Biochemist: Which surface of the target does this binder cover?

Structural biologist: It covers a patch of helix, loops and strands on a polyketide cyclase from Eubacteriales, where aromatic and other nonpolar side chains lie among polar and charged ones. The structures and all effects on binding are computed, not measured.

Biochemist: The target sequence, possibly one domain of the protein, is: MESMQKEIAKAFLQGVVTDKVREVYDLYTLPDFKHHNGFFSGDRESLLQGMIQSNEMFPNKKLTIKLAVAESPYVTVFSHVQITEGKEAAVVHIYRFKGEKIAEMWDISQEVSKDSPNKNGVF

The starting minibinder, 83 residues long, is: SNLTNTEEYEKLNREADEFVKYYIDKGLSVEEIVEKVVEKAEKEGSSEILFVFLHAVLKLIGREFVSQDADELIFGHVLGMAI

A model of the two together, with the target as the first chain:
């Protein structure tokens, strides 16, 4: 269960930054999926439209998963996102599953600074 | 069905297009139009307006006609909203 939920979360997240966003959204989220992205209404459709429009604004995003951990029904994914040339983010997504479908999501992001004094970097 | 939610987002996109087209026709620069979008989003307390209307700016003007400074301004407003 945890291994499958982790692989689904990874597949979902990789898919939503591409032209497959509606496909993976429909495949992996429940009809009553809700989210906690503070920039949008918390309903399923609001985030889907936001992701579609984000992909239109930034069509060459590259998401690299750095860490994924699961303790059912939760999966946490830590990612590097290259949004556009010179603009990068560190993003954490938390997914709550019901079986093999995503029921709920939280996300938090931080811009990656090129001038950080931390020699270990963000990743 | 979530047809009503889809209609709401289609209406919002249509409103965004009309809003941006109005200011394009008035001869505002991209930067001035972005300021109008930010002002509207703040007045209505809506980050969705900000996101959807800034997308309309890029769509209707064409990314290739947006200066690097204007592009950075738009990016600064939408950074981290939807990945």
């Amino acid at each position: 269960m945890e291994s499958m939920q982790k692989e689904i979360a990874k597949a979902f997240l990789q898919g939503v930054v591409t032209d497959k966003v509606r496909e993976v959204y429909d495949l992996y989220t429940l009809p009553d999926f809700k989210h906690h992205n503070g920039f949008f209404s918390g309903d399923r459709e609001s985030l889907l439209q936001g992701m579609i429009q984000s992909n239109e604004m930034f069509p060459n995003k590259k998401l690299t998963i750095k860490l994924a951990v699961a303790e059912s029904p939760y999966v946490t994914v830590f990612s590097h996102v290259q949004i556009t040339e010179g603009k990068e983010a560190a993003v954490v997504h938390i997914y709550r599953f019901k079986g093999e479908k995503i029921a709920e999501m939280w996300d938090i992001s931080q811009e990656v600074s090129k001038d950080s004094p931390n020699k270990n970097g963000v990743f | 069905s979530n047809l009503t939610n889809t209609e709401e987002y289609e209406k919002l996109n249509r409103e965004a297009d009309e809003f941006v087209k109005y200011y394009i026709d008035k001869g505002l620069s991209v930067e001035e139009i972005v300021e109008k979008v930010v002002e509207k989003a703040e007045k209505e307390g809506s980050s969705e307006i900000l996101f959807v209307f800034l997308h309309a700016v890029l769509k209707l003007i064409g990314r290739e006609f947006v200066s690097q400074d204007a592009d950075e301004l738009i990016f600064g407003h939408v950074l981290g909203m939807a990945i």

Each mutant is made from, and compared with, the best design so far, the incumbent. Suppose I say F75W would impair recognition of the target. Is that true?

Structural biologist: True, recognition is predicted to suffer. Phe75, in the binder's fourth helix, rests against the target's Ile83 and Lys87. With tryptophan there, the binder cannot be placed reliably. The larger ring may be hard to accommodate, and the starting design stays.

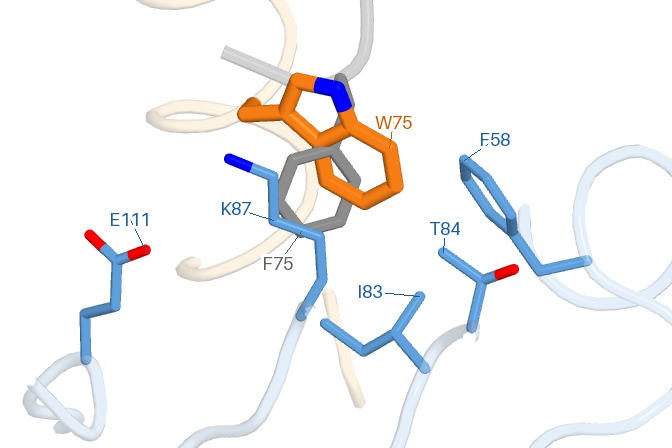
F75W is shown with the old side chain in gray, the new one in orange, and target residues Phe58, Ile83, Thr84, Lys87 and Glu111 in blue. Only one of the repeated predictions is pictured each time, with dashes for its possible hydrogen bonds; the text follows the consensus of the predictions, so the two can differ.

Biochemist: Does F51G make the binder stickier?

Structural biologist: No, it is predicted to be less sticky. Phe51, in the binder's third helix, lies against target Phe40, Gly50, Gln53, Ser54 and Met57. Glycine has no side chain to fill that space, which probably removes an anchor, though this mutant yields no dependable bound structure to inspect.

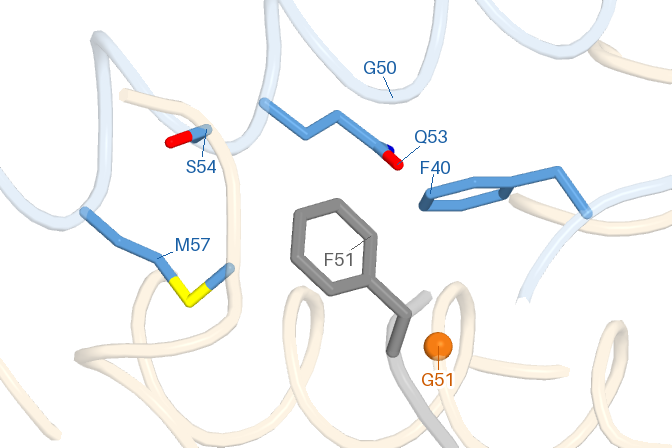
F51G is laid onto the earlier design's pose, beside target Phe40, Gly50, Gln53, Ser54 and Met57.

Biochemist: True or false: N5P would cost the binder some binding.

Structural biologist: False; it gains predicted binding and becomes the incumbent. Proline touches target Glu45, as asparagine does. Elsewhere, binder Phe75 picks up target Thr84, while the backbone of binder Met81 loses its hydrogen bond to target Asn37. Proline may steady the beginning of the first helix, but the contacts give no clear explanation.

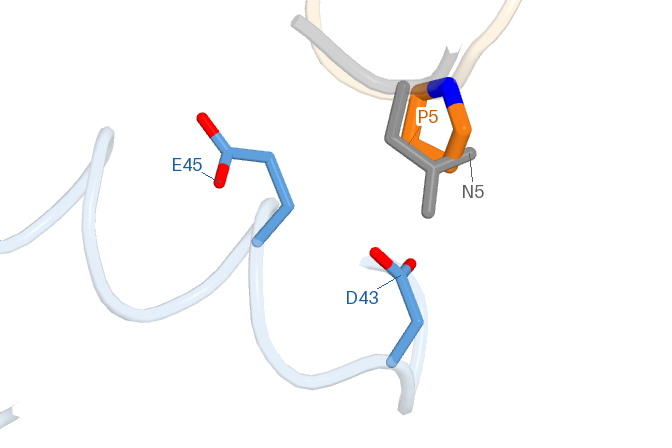
N5P appears with target Asp43 and Glu45.

Biochemist: Does S47V improve binding, or is it a liability?

Structural biologist: It's a predicted liability. Ser47, in the binder's third helix, touches target Phe39 and hydrogen-bonds to its backbone. Valine keeps the touch but lacks the hydroxyl for the bond, a likely reason for the decline. Binder Glu48 also comes away from target Phe40, although the backbone of binder Ala82 gains a bond to target Ser54.

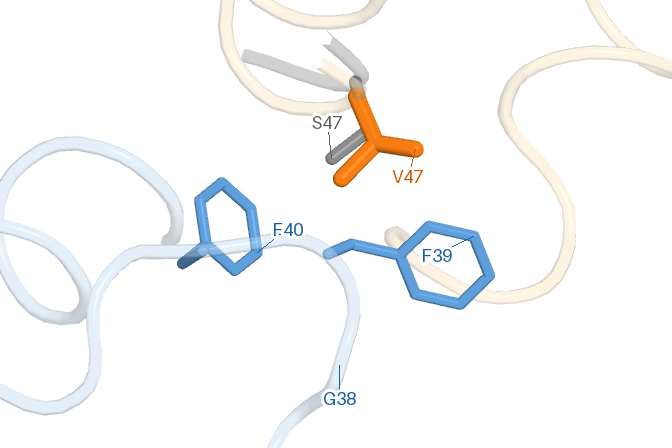
S47V is drawn beside target Gly38, Phe39 and Phe40.

Biochemist: Would L58V make this a better or a worse binder?

Structural biologist: Neither; computed binding stays comparable, so the incumbent keeps leucine. Either side chain meets target Met57 from the third helix. Other contacts are traded: binder Arg63, for example, loses its bond to the target's Met57 backbone and meets target Phe58, while binder Phe75 exchanges target Phe58 and Thr84 for Glu111.

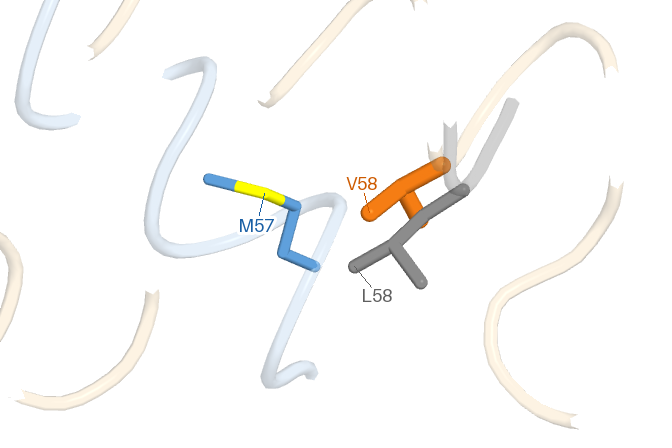
L58V is shown with target Met57.

Biochemist: E48M would impair recognition of the target. True?

Structural biologist: True, modelled recognition is impaired. Glu48, in the binder's third helix, leans on target Phe40 and hydrogen-bonds to the backbone of target Ser41. Methionine offers similar reach without the carboxylate, so that polar link may be what matters. How this mutant would sit on the target is uncertain.

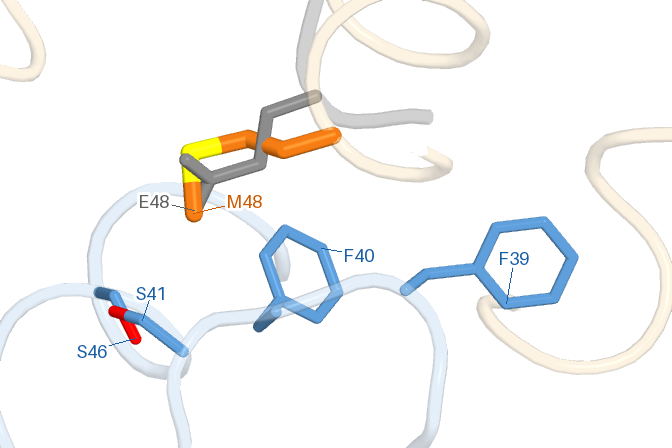
E48M appears among target Phe39, Phe40, Ser41 and Ser46.

Biochemist: Is the binder stickier with F75A?

Structural biologist: Yes, it is predicted to be stickier, and this mutant is the new incumbent. The binder's phenylalanine touches target Phe58, Ile83, Thr84 and Lys87, while alanine keeps only Phe58 and Lys87. However, binder His55 gains a hydrogen bond to target Gln53, binder Glu72 gains one to the target's Gly86 backbone, and binder Arg63 meets target Pro59. Binder Pro5 leaves target Glu45. Less bulk may let the surrounding surfaces settle together.

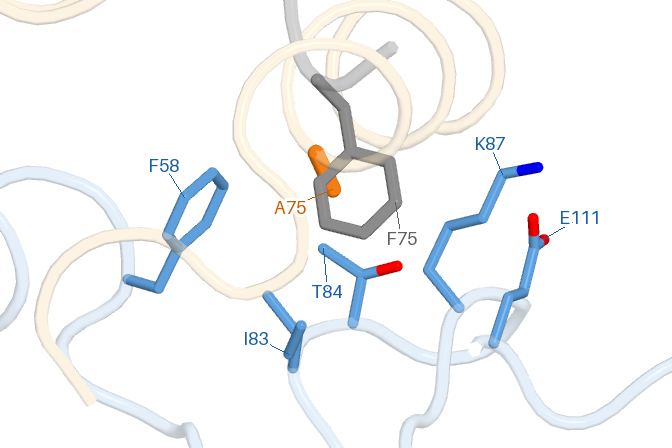
F75A is drawn with target Phe58, Ile83, Thr84, Lys87 and Glu111.

Biochemist: True or false: H55R would give up some binding.

Structural biologist: True, predicted binding is lost. His55, in the binder's third helix, hydrogen-bonds to target Gln53 and Glu56 and rests against Gln53 and Met57. Arginine keeps the packing and forms a salt bridge with Glu56, but the bond to Gln53 disappears, as does binder Asn13's bond to that residue. The charge pair apparently cannot make up for a disturbed polar network.

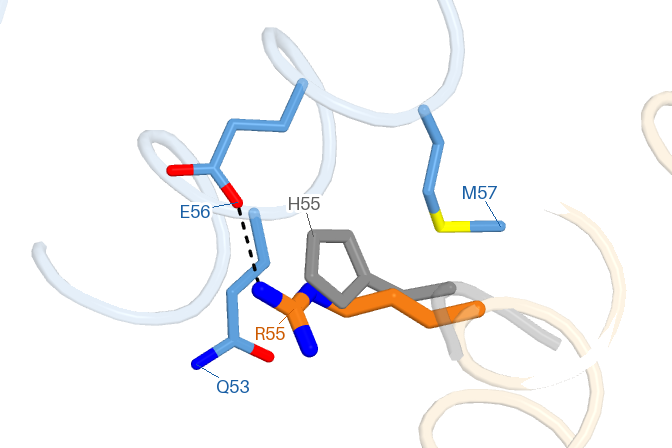
H55R is shown beside target Gln53, Glu56 and Met57.

Biochemist: Is F51P an improvement or a liability?

Structural biologist: A liability, according to the prediction. Proline touches only target Phe39, giving up the ring's whole footprint on Phe40 and the target helix. Binder Asn13 and Ser47 lose their hydrogen bonds to the target too. Besides leaving a gap, proline may distort the binder's third helix.

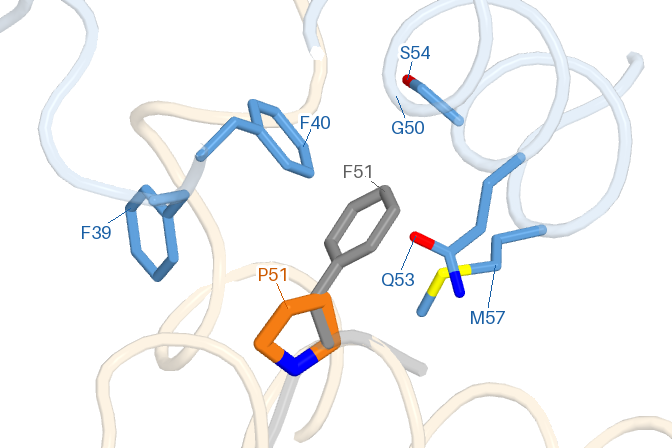
F51P appears with target Phe39, Phe40, Gly50, Gln53, Ser54 and Met57.

Biochemist: Does H55W give a better binder or a worse one?

Structural biologist: A far worse one, as modelled. Tryptophan lies against target Gln53, Glu56 and Met57 but makes neither of histidine's hydrogen bonds. As with arginine, the backbone of binder Gly80 gains a bond to target Asn37 without rescuing the mutant. Both results suggest that histidine's compact ring puts its nitrogens where these polar partners can use them.

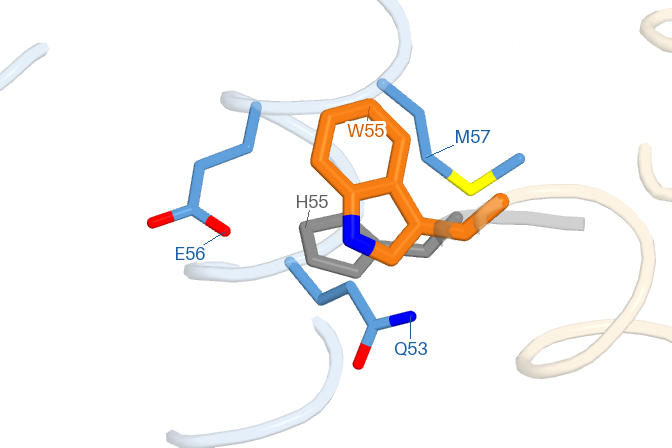
H55W is drawn alongside target Gln53, Glu56 and Met57.

Biochemist: Is it true that L54R would impair recognition?

Structural biologist: True, and the predicted impairment is large. Leu54, in the binder's third helix, only grazes target Met57, and the arginine mutant has no trustworthy placement. So slight a contact hardly explains the loss. Perhaps leucine supports the binder's own fold, in a spot that tolerates charge poorly.

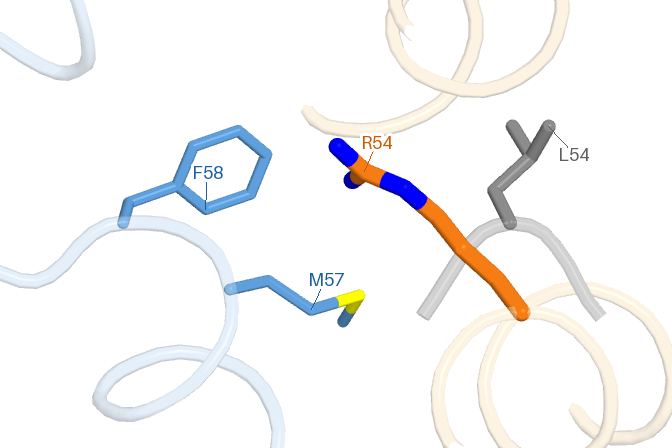
L54R is shown with target Met57 and Phe58.

Biochemist: Does L79F make it stickier?

Structural biologist: No, it is expected to be about equally sticky, and leucine stays. From the loop after the fourth helix, binder Leu79 touches target Ile83, Ala89 and Glu111. Phenylalanine keeps those and adds target Glu88 and Gln110, so covering more surface brings no evident benefit here.

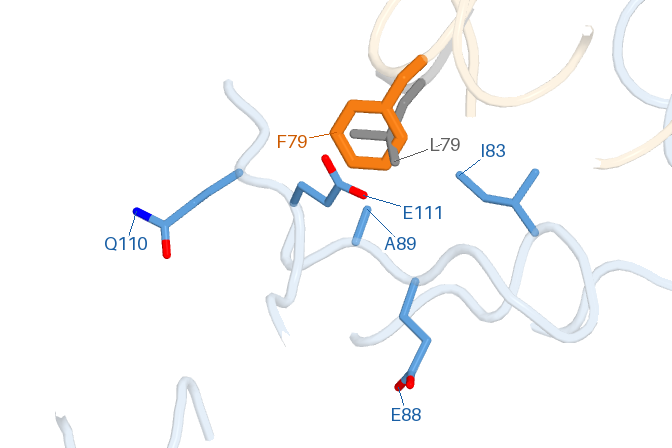
L79F appears beside target Ile83, Glu88, Ala89, Gln110 and Glu111.

Biochemist: True or false: R63E would cost some binding.

Structural biologist: True, computed binding falls. Arg63, in a binder loop, hydrogen-bonds to the backbone of target Met57 and lies against target Pro59. Glutamate makes no consistent contact with the target. It is shorter and cannot donate a hydrogen bond to a backbone carbonyl, which plausibly accounts for the loss.

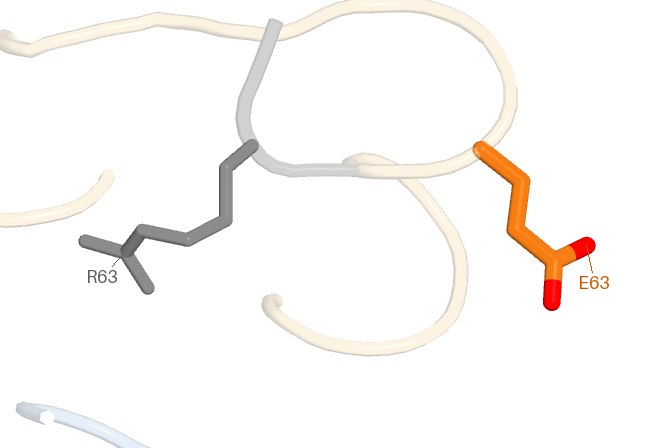
R63E is shown with the old binder laid onto the new pose, with no target residue near enough to draw.

Biochemist: On the present incumbent, does L58V improve binding, or is it a liability?

Structural biologist: It improves predicted binding and is carried forward with N5P and F75A. Valine touches target Met57 just as leucine does, so the contacts don't explain the gain. The same edit is neutral while the binder has Phe75, which suggests that its value depends on the rest of the interface.

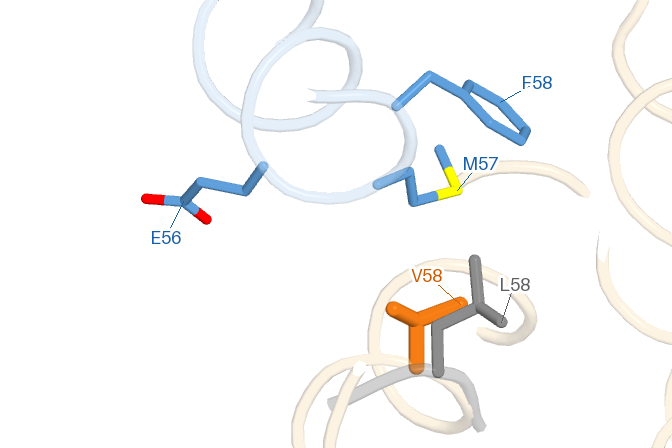
L58V is drawn with target Glu56, Met57 and Phe58.

Biochemist: Does F51Y turn it into a better or a worse binder?

Structural biologist: A worse binder, by prediction. Tyrosine keeps most of phenylalanine's packing, loses target Gln53, and adds hydrogen bonds to target Gly50 and Ser54. Those bonds may not repay the cost of stripping water from its hydroxyl and fitting it against the target helix.

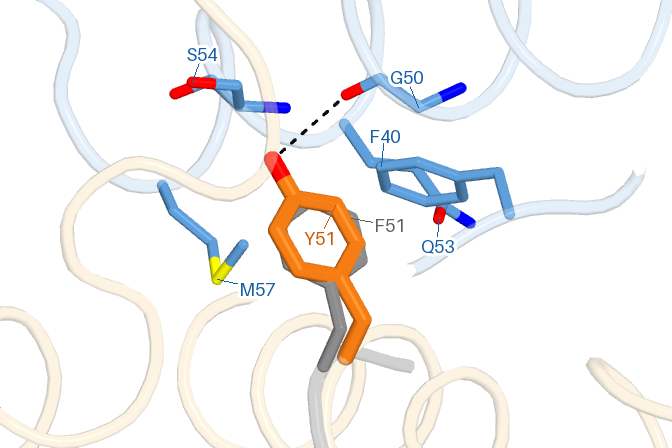
F51Y appears among target Phe40, Gly50, Gln53, Ser54 and Met57.

Biochemist: Suppose I claim A75Y would impair recognition. True?

Structural biologist: True, predicted recognition drops sharply. Tyrosine keeps alanine's contacts with target Phe58 and Lys87 and adds target Ile83. But binder Gln68 loses its hydrogen bond to target Glu85, and binder Glu72 loses its hold on target Gly86. A large ring may prop the fourth helix away from that loop, which would also fit the results for phenylalanine and tryptophan.

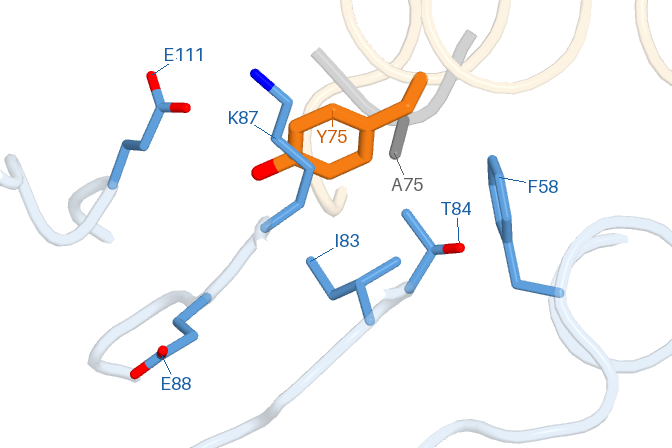
A75Y is shown with target Phe58, Ile83, Thr84, Lys87, Glu88 and Glu111.

Biochemist: Would L79N make the binder stickier?

Structural biologist: No, about equally sticky in the prediction, so the incumbent stands. Asparagine keeps target Ile83 and Glu111, gives up Lys87 and Ala89, and hydrogen-bonds to the target's Glu88 backbone. With phenylalanine also neutral, this loop position seems tolerant of quite different chemistry.

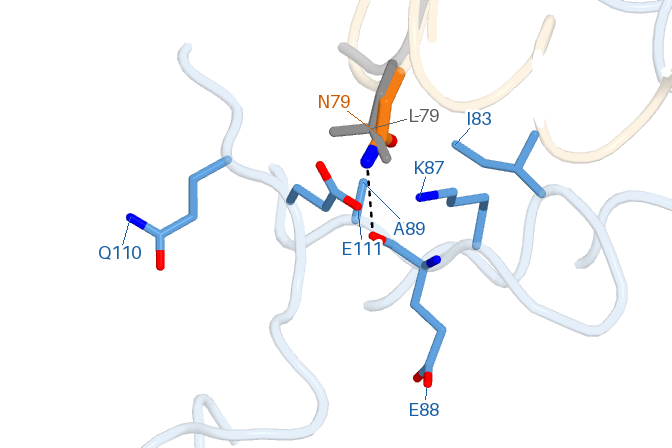
L79N is drawn beside target Ile83, Lys87, Glu88, Ala89, Gln110 and Glu111.

Biochemist: True or false: G76V would sacrifice some binding.

Structural biologist: True, binding is predicted to weaken. Gly76, in the binder's fourth helix, just brushes target Lys87, whereas valine makes full contact with it. As at the neighbouring position 75, extra bulk may hinder a close approach, though no lost contact confirms that.

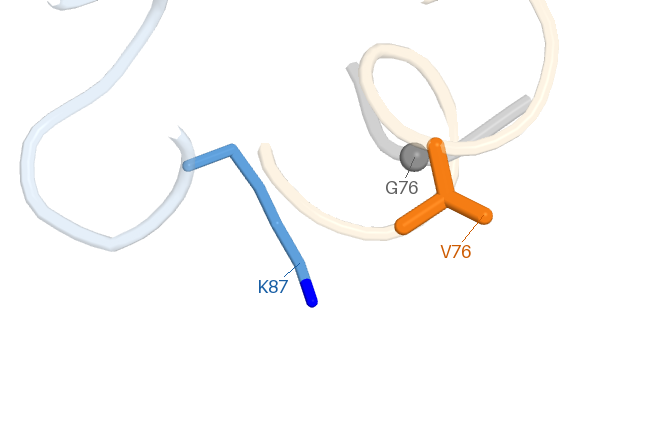
G76V appears with target Lys87.

Biochemist: Does T6K help binding, or is it a liability?

Structural biologist: It improves modelled binding and joins the incumbent. Thr6, in the binder's first helix, scarcely reaches target Glu45. Lysine lies against it, and binder Tyr9 gains contact with target Ser46. A longer, positive side chain plausibly suits this acidic spot, although no salt bridge is predicted.

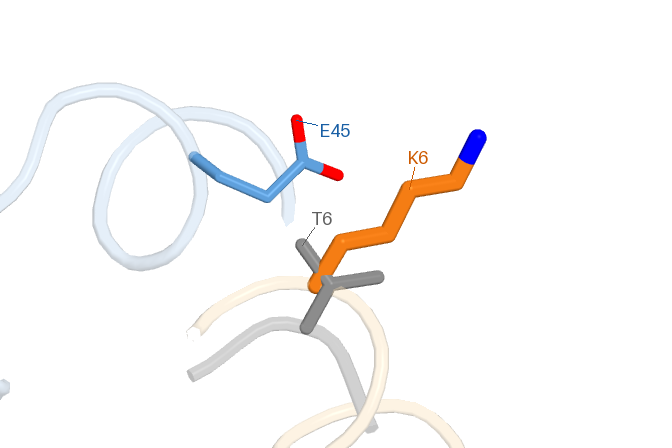
T6K is shown beside target Glu45.

Biochemist: Which design comes out best overall?

Structural biologist: The one carrying N5P, T6K, L58V and F75A. Its predicted binding is far better than the starting design's, and its interface is modelled with confidence. Its sequence is: SNLTPKEEYEKLNREADEFVKYYIDKGLSVEEIVEKVVEKAEKEGSSEILFVFLHAVVKLIGREFVSQDADELIAGHVLGMAI

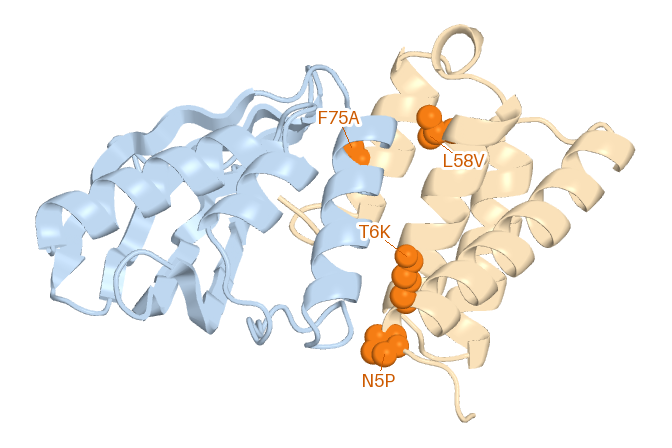
The whole final complex is shown with the target in pale blue, the binder in pale orange, and side chains that differ from the start as orange spheres.

Biochemist: So what does this target want from a binder?

Structural biologist: The predictions favor an interface built around the binder's third helix. Phenylalanine at 51 fits between target Phe40 and Met57, and glycine, proline and tyrosine all do worse. Around it, they favor well-placed polar groups on the binder: Ser47 and Glu48 for the backbone of target Phe39 and Ser41, His55 for target Gln53 and Glu56, and Arg63 for the backbone at the end of that target helix.

They also favor small residues at binder positions 75 and 76, facing target Lys87, and valine at 58 once alanine occupies 75. Proline at 5 and lysine at 6 suit the start of the first helix, near target Asp43 and Glu45, while binder position 79 accepts leucine, phenylalanine or asparagine. They argue against replacing binder Leu54 with arginine, removing the side chains that bond to the target's backbone, and adding bulk at binder positions 55, 75 or 76, even where the larger residue touches more of the target.